Student: An asparagine on a target helix sits in the middle of this site, ringed by nanobody side chains. The target is a DUF5615 domain-containing protein from Candidatus Acetothermia bacterium.

Target sequence: MAPSFLADECVFQGTIDFLRNRGFEVTRAQDLSLRGAPDREVLLRAQKLNLVLLTNDLEFGDIRRYPPSRHKGISVLKLKDYSSMADVHIVLQDLPTKEEHIAGSLFIVDRRRWRKRLRP

Starting nanobody: EVQLVESGGGLVQPGGSLRLSCAASGVTSSNSAMGWFRQAPGKGREFVATHYNFDGRDRTNYADSVKGRFTISRDNAGNSVYLQMNSLRAEDTAVYYCLFELYVKNPRGETYNYWGQGTQVTVSS

A model of the two together, with the target as the first chain:
């Protein structure tokens, strides 16, 4: 089953369109009344809705602040190096087809690869 | 200027089949996706199927509601996409829209999305 995503408000529309055109459901945080919401509230909403959080926010990569074990089984895909988002998209599109166990993990996706962070 | 011509819609009984076609003109195919979305009255536009190619590999994806019943294919030139719809059900009734995505490399990952005018599919006994 293809994962469904929650895109935080800083994710480019181009990323949303790219994923939607490939059959992935993407809900925007602003469409759930989360505009300007604290990062914790966005993460909790993704948990409640069983959505994989997409973000450009570097703070989500800080394991001390957002450890994977504290996500209660949600996944966070952090998009990095957005000066080259076209190349990041090529890497991103393959991640869901190659990773069976996205739940509870933090992935950092850049233009060359994706990396999985399991537990602090 | 990109133009999309959809065809193949119509009225069919439950359990029947239809084949939708979509031809794109005014573009050369390269790193693009073509696919189908549909919209039933009073509902939002919903993903049906997509065919995309990167680095010489073809990939397809389907909405769960149509898996095993619908098959997407694309011709060798990549400018036409087809949707074979079998075992049609009443809930498949919708206007079907062809999507052509022209993907170009840029810092923000933007795509140029072109939509057809839509073709009506009605499944009714």
């Amino acid at each position: 089953m293809a994962p469904s995503f929650l895109a935080d408000e800083c994710v480019f529309q181009g990323t949303i369109d790219f994923l939607r055109n490939r059959g992935f459901e993407v809900t925007r945080a602003q469409d759930l009344s989360l505009r300007g919401a604290p990062d914790r509230e966005v993460l909790l909403r993704a948990q409640k809705l069983n959505l994989v959080l997409l973000t450009n926010d570097l703070e989500f990569g800080d394991i001390r602040r957002y450890p994977p074990s504290r996500h209660k089984g949600i996944s966070v895909l952090k998009l990095k190096d957005y000066s080259s988002m076209a190349d990041v998209h090529i890497v991103l599109q393959d991640l869901p087809t190659k990773e069976e166990h996205i739940a509870g993990s933090l992935f950092i996706v850049d233009r060359r690869r994706w990396r999985k962070r399991l537990r602090p | 200027e990109v133009q999309l011509v959809e065809s193949g819609g119509g009225l069919v009984q439950p359990g029947g089949s239809l084949r939708l076609s979509c031809a794109a003109s005014g573009v050369t195919s390269s790193n693009s996706a073509m696919g189908w979305f549909r919209q039933a009255p009073g509902k939002g536009r919903e993903f049906v199927a997509t065919h995309y190619n990167f680095d010489g590999r073809d990939r397809t994806n389907y909405a769960d509601s149509v898996k095993g019943r619908f098959t997407i294919s694309r011709d060798n030139a990549g400018n036409s996409v087809y949707l074979q719809m079998n075992s049609l059900r009443a809930e498949d009734t919708a206007v079907y829209y062809c999507l052509f995505e022209l993907y170009v490399k840029n810092p923000r990952g933007e795509t140029y999305n072109y939509w057809g005018q839509g073709t009506q599919v009605t499944v009714s006994s």

How do the two meet?

Tutor: All structures and outcomes here are computed, not measured. Numbering runs sequentially along each chain, with no antibody scheme. That asparagine is target Asn21, which hydrogen-bonds with the binder's Glu101 and Asn113 in CDR3. Its neighbor Arg22 lies against the aromatic rings of the binder's CDR2, and the site extends to a second target stretch around Ala86, Gln93 and Asp94. Each mutant is made from, and compared with, the best nanobody so far, called the template.

Student: What does F54L/Y103T do?

Tutor: It is predicted to destabilize the complex greatly. In the template, Phe54 in CDR2 rests against target Phe18, Arg22 and Gln93, while Tyr103 in CDR3 covers target Phe18 and Ala86. The mutant has no reliable pose. Smaller side chains may leave this largely nonpolar patch poorly covered, though neither substitution can be blamed alone.

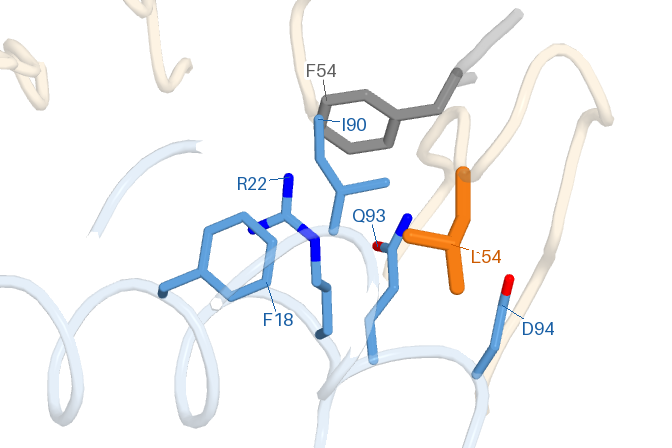
F54L, with the old side chain gray, the new one orange, and target Phe18, Arg22, Ile90, Gln93 and Asp94 blue. These views use one predicted model apiece and draw its polar contacts as dashes; the discussion ignores those that don't recur across predictions.

Student: And R59S/G109D?

Tutor: This is a far poorer predicted binder. The template's Arg59 in CDR2 forms a salt bridge with target Asp94, and its Gly109 in CDR3 grazes target Met85, Ala86 and His89. Serine cannot supply the charge, and aspartate may crowd the glycine's space, but the mutant cannot be placed confidently enough to tell.

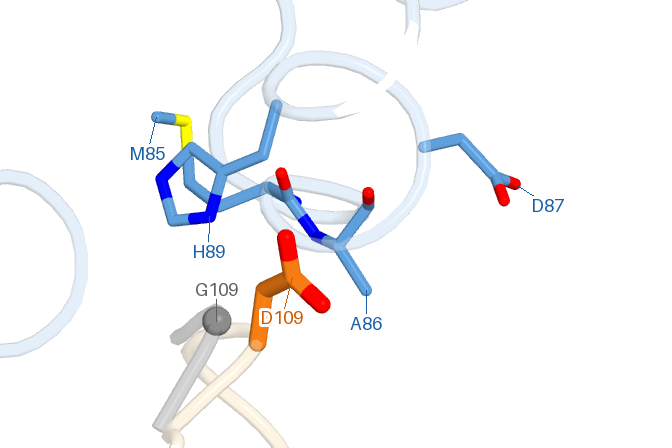
G109D beside target Met85, Ala86, Asp87 and His89.

Student: How does Y52E/N113A fare?

Tutor: It is predicted to be strongly deleterious, with no dependable binding mode. It removes both the CDR2 ring lying against target Arg22 and the amide that bonds to target Asn21. Glutamate might in principle pair with that arginine, but nothing suggests such a rescue here.

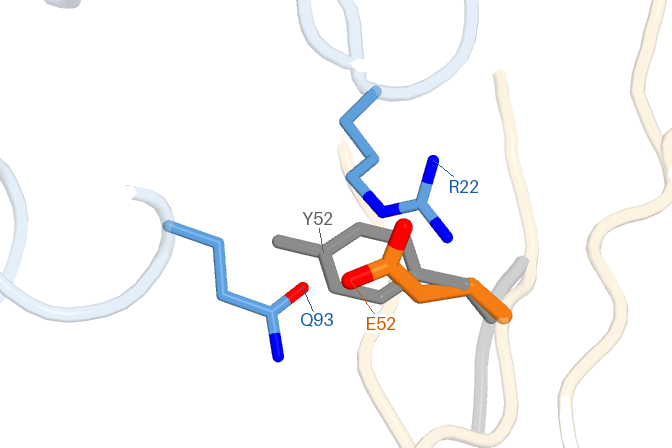
Y52E with target Arg22 and Gln93.

Student: What about Y52W/R57T?

Tutor: That pair is predicted to stabilize the complex, and it becomes the template. Trp52 keeps the packing against target Arg22 and adds a hydrogen bond to target Gln93. An indole suits such a spot, offering a broad face and an NH donor. Binder position 57, also in CDR2, makes no lasting contact before or after. Elsewhere, the binder's Glu101 and Lys105 lose their packing against target Asn21 and Ala86, respectively.

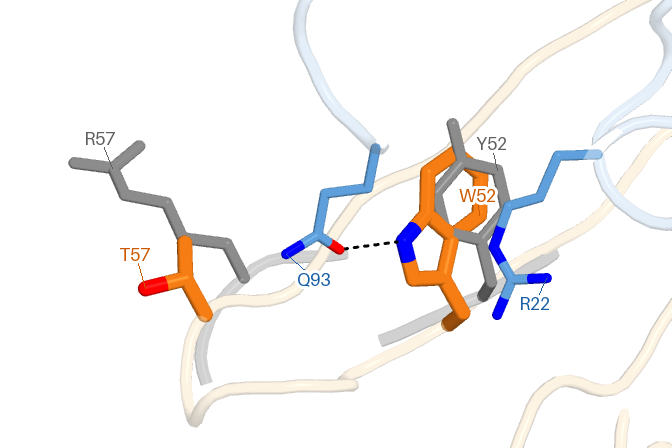
Y52W/R57T with target Arg22 and Gln93.

Student: What happens with F54D/E101T?

Tutor: Predicted binding is much poorer, and no trustworthy pose emerges. The template's Phe54 lies against target Phe18, Ile90 and Gln93, where a carboxylate would probably be costly to bury. Its Glu101 bonds to target Asn21 and pairs with target Arg22, a double role that short, neutral threonine is unlikely to fill. Either loss could be responsible.

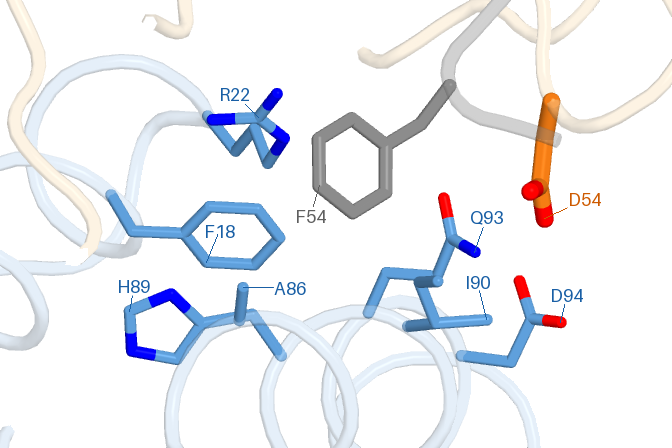
F54D among target residues including Phe18, Arg22, Ile90 and Gln93.

Student: What does the reversal W52Y show?

Tutor: It is predicted to be highly deleterious. Tyr52 touches target Arg22 and Gln93, but the hydrogen bond to Gln93 is gone. Because the binder keeps Thr57, this mutant isolates the value of tryptophan in this template, which plausibly comes from that bond and the larger ring.

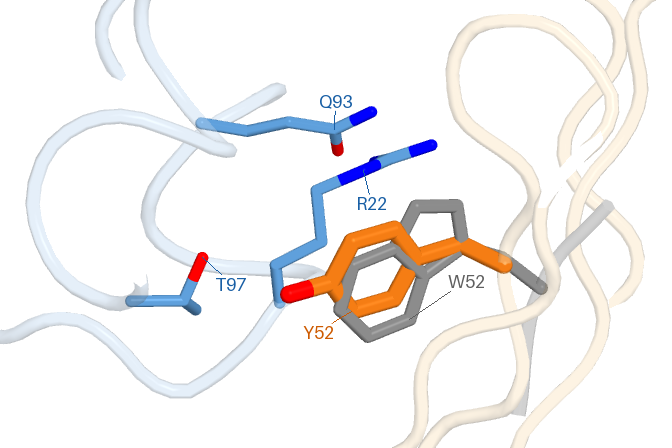
W52Y near target Arg22, Gln93 and Thr97.

Student: And G109L?

Tutor: The complex is predicted to be greatly destabilized. Where glycine brushes the target, leucine finds no steady contact, and the pose shifts. Binder Pro107 loses its backbone hydrogen bond with target Met85, and binder Arg108 leaves target Phe12. The loop may need glycine's small size or backbone freedom to lie close.

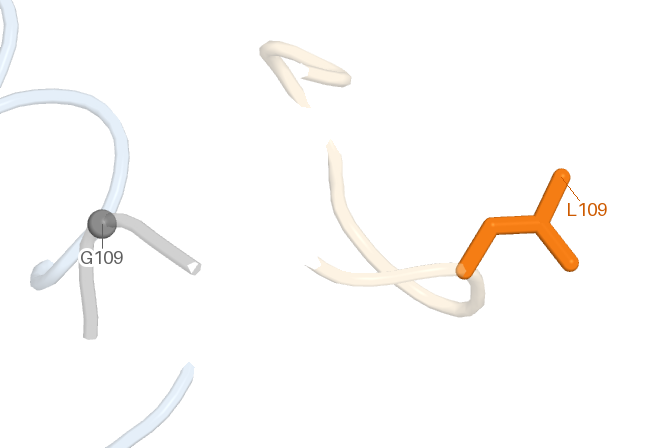
G109L, with no target residue near enough to draw.

Student: How about Y103E/N113Y?

Tutor: It makes a much poorer predicted binder, whose placement is uncertain. The ring resting on target Ala86 becomes a charged group, and the compact amide bonded to target Asn21 becomes a bulky ring. Both changes could be mismatches, and this pair cannot separate them.

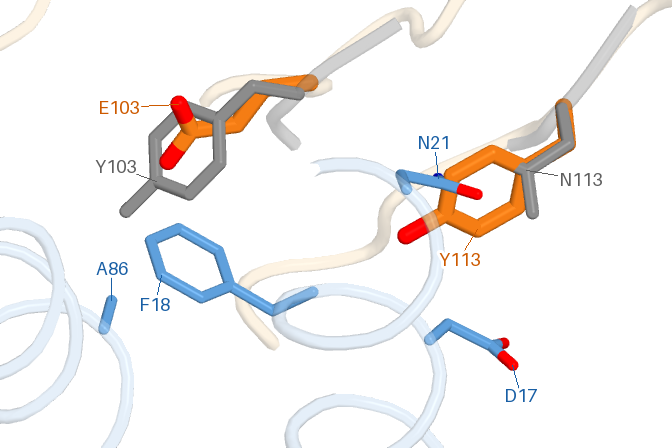
Y103E/N113Y with target Asp17, Phe18, Asn21 and Ala86.

Student: What does V104L do?

Tutor: It is predicted to be beneficial, so Leu104 joins Trp52 and Thr57 in the template. Neither valine nor leucine at this CDR3 position touches the target consistently, so the contacts do not explain the gain.

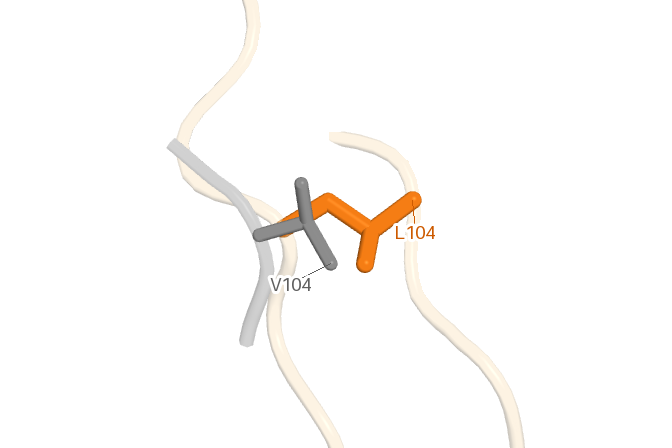
V104L, with no target residue within drawing range.

Student: And D55T/G109V?

Tutor: Together they are predicted to destabilize the complex severely, leaving no credible pose. The template's Asp55 in CDR2 only skims target Ile90 and Gln93, and its Gly109 also makes just glancing contact. Branched valine may disturb the loop as leucine seems to, although threonine could contribute.

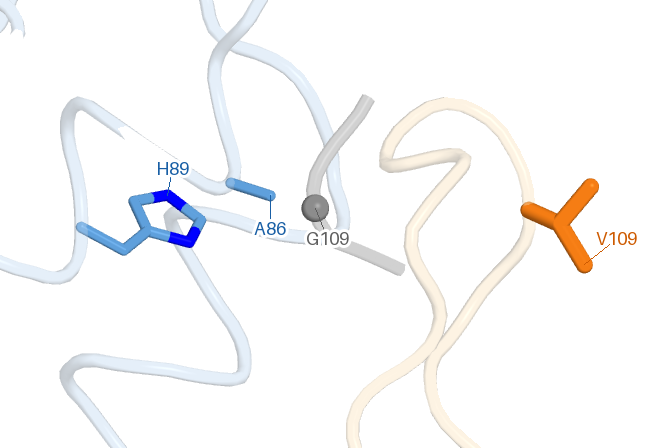
G109V beside target Ala86 and His89.

Student: What comes of F54A/L99N?

Tutor: The prediction is strongly deleterious, and the mutant's position is unresolved. Alanine removes the ring nestled among target Phe18, His89, Ile90 and Gln93. Asparagine replaces the CDR3 leucine that leans on target Asn21. Lost nonpolar packing is a reasonable explanation, at either position or both.

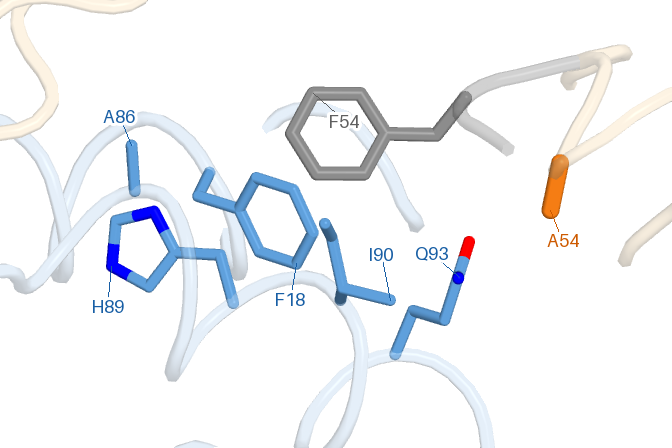
F54A with target Phe18, Ala86, His89, Ile90 and Gln93.

Student: What about D55Y/T111N?

Tutor: It is a far poorer predicted binder, without a reliable pose. Both template residues are peripheral: Asp55 is near target Ile90 and Gln93, and Thr111 in CDR3 just reaches target Asp17 and Asn21. Tyrosine might be too bulky, but such light contacts do not account for so large a loss.

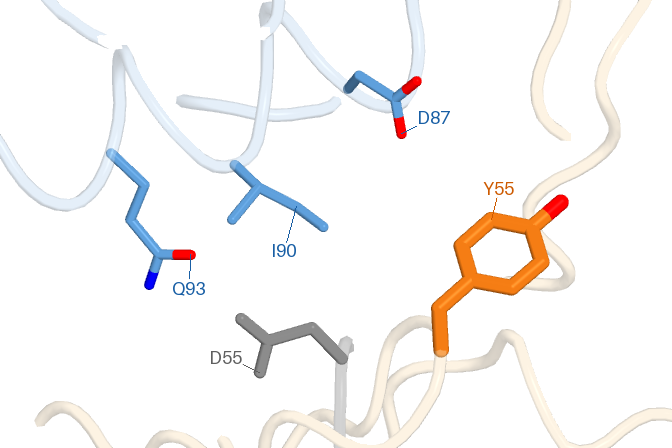
D55Y near target Asp87, Ile90 and Gln93.

Student: How does N113D compare?

Tutor: It is predicted to be deleterious, though less dramatically. Asp113 still hydrogen-bonds to target Asn21. Binder Tyr103 gains a bond to the backbone of target Ala86, while binder Phe54 and Arg59 stop packing against target Gln93. Since the shape hardly changes, the added charge is the likely cause, perhaps because target Asp17 is nearby.

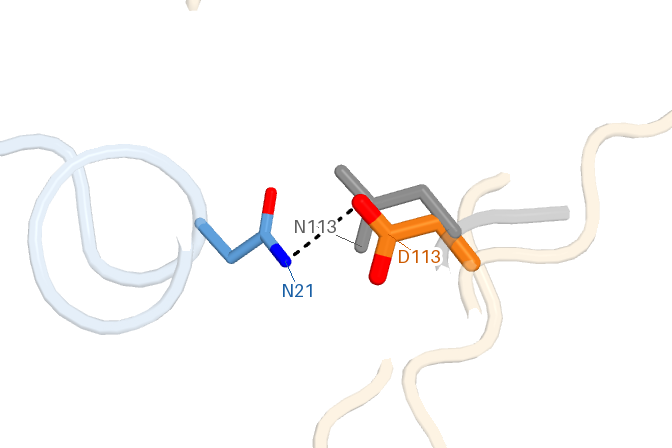
N113D with target Asn21.

Student: And D55R/N106D?

Tutor: This mutant is predicted to destabilize the complex substantially. Arg55 gains a salt bridge with target Asp87, and CDR3 position 106 trades a faint contact with target Ala86 for one with Tyr82. However, binder Phe54 loses target Phe18 and Gln93, and binder Trp52 picks up target Phe18 and Ile90 while giving up its bond to Gln93. The new ion pair apparently cannot repay that rearrangement, whichever substitution causes it.

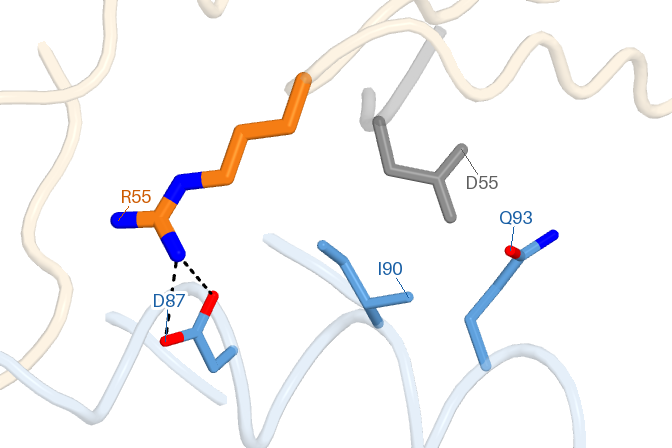
D55R with target Asp87, Ile90 and Gln93.

Student: What does Y103E do alone?

Tutor: It gives a much poorer predicted binder. The template's Tyr103 lies against target Phe18, Ala86 and His89 and hydrogen-bonds to the histidine, whereas glutamate keeps only Phe18. Binder Phe54 also slips off target Phe18, and binder Arg59 comes close to the like-charged target Lys98. The ring seems to help hold the wider interface in register.

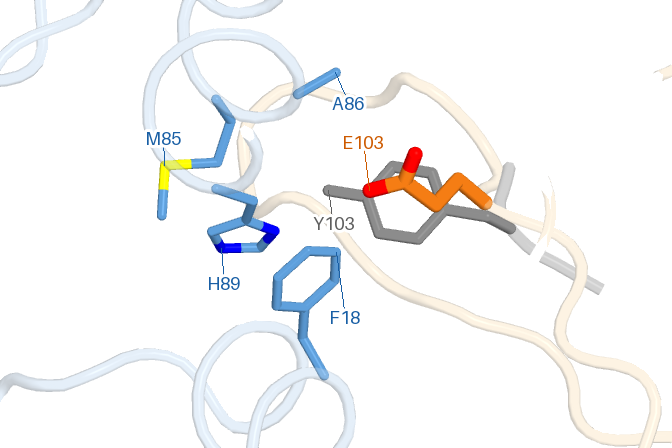
Y103E with target Phe18, Met85, Ala86 and His89.

Student: And R59N?

Tutor: The substitution is predicted to be very deleterious. Arg59 lies along target Gln93 and Asp94 and forms a salt bridge with the latter; asparagine instead hydrogen-bonds to target Thr97. Binder Trp52 and Tyr103 gain contacts, but Phe54 again loses target Phe18. Arginine's reach and charge probably both matter, which also fits the earlier serine mutant.

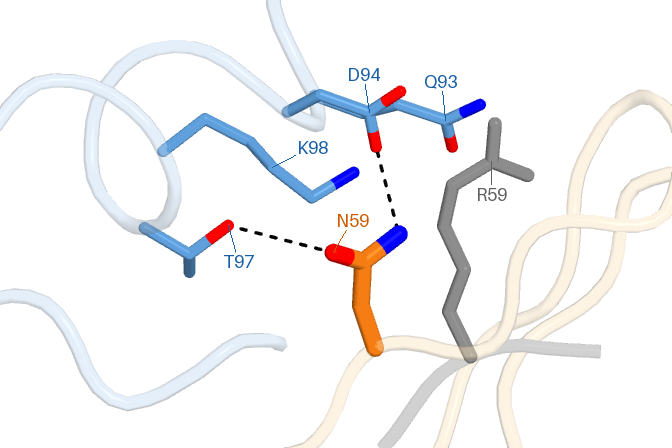
R59N with target Gln93, Asp94, Thr97 and Lys98.

Student: Which design is best overall?

Tutor: The template carrying Y52W/R57T/V104L. It is a far better predicted binder than the starting nanobody, though its modelled interface is only moderately confident.

Final sequence: EVQLVESGGGLVQPGGSLRLSCAASGVTSSNSAMGWFRQAPGKGREFVATHWNFDGTDRTNYADSVKGRFTISRDNAGNSVYLQMNSLRAEDTAVYYCLFELYLKNPRGETYNYWGQGTQVTVSS

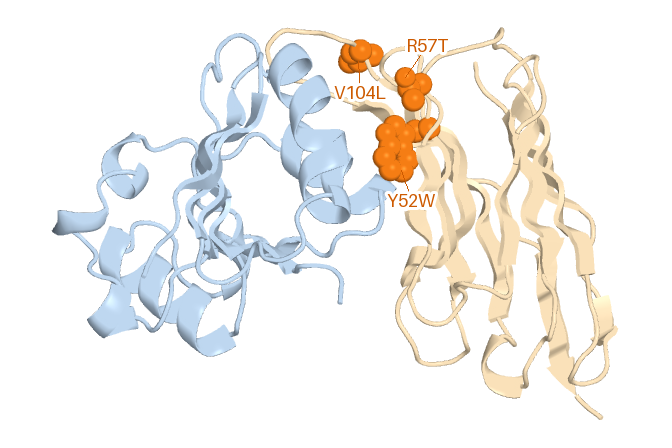
The whole final complex, with the target pale blue, the binder pale orange and the Y52W/R57T/V104L side chains as orange spheres.

Student: So what does this target want from a binder?

Tutor: The predictions favor aromatic packing flanked by well-placed polar groups. Single substitutions support tryptophan at binder position 52 against target Arg22 and Gln93, tyrosine at 103 over target Phe18, Ala86 and His89, and a long, positive side chain at 59 for target Asp94. They also favor a neutral amide at 113 for target Asn21, glycine at 109 and, for unclear reasons, leucine at 104.

The models further suggest keeping the binder's Phe54 on the patch around target Phe18 and Ile90, its Leu99 against target Asn21, and its acidic Glu101 beside target Arg22, although those positions change only in pairs.

They disfavor shrinking or charging the aromatic positions, adding a side chain at 109, and placing a negative charge at 113. Even lightly touching positions deserve caution, and a new salt bridge or hydrogen bond appears to be a poor trade when binder Phe54 leaves target Phe18.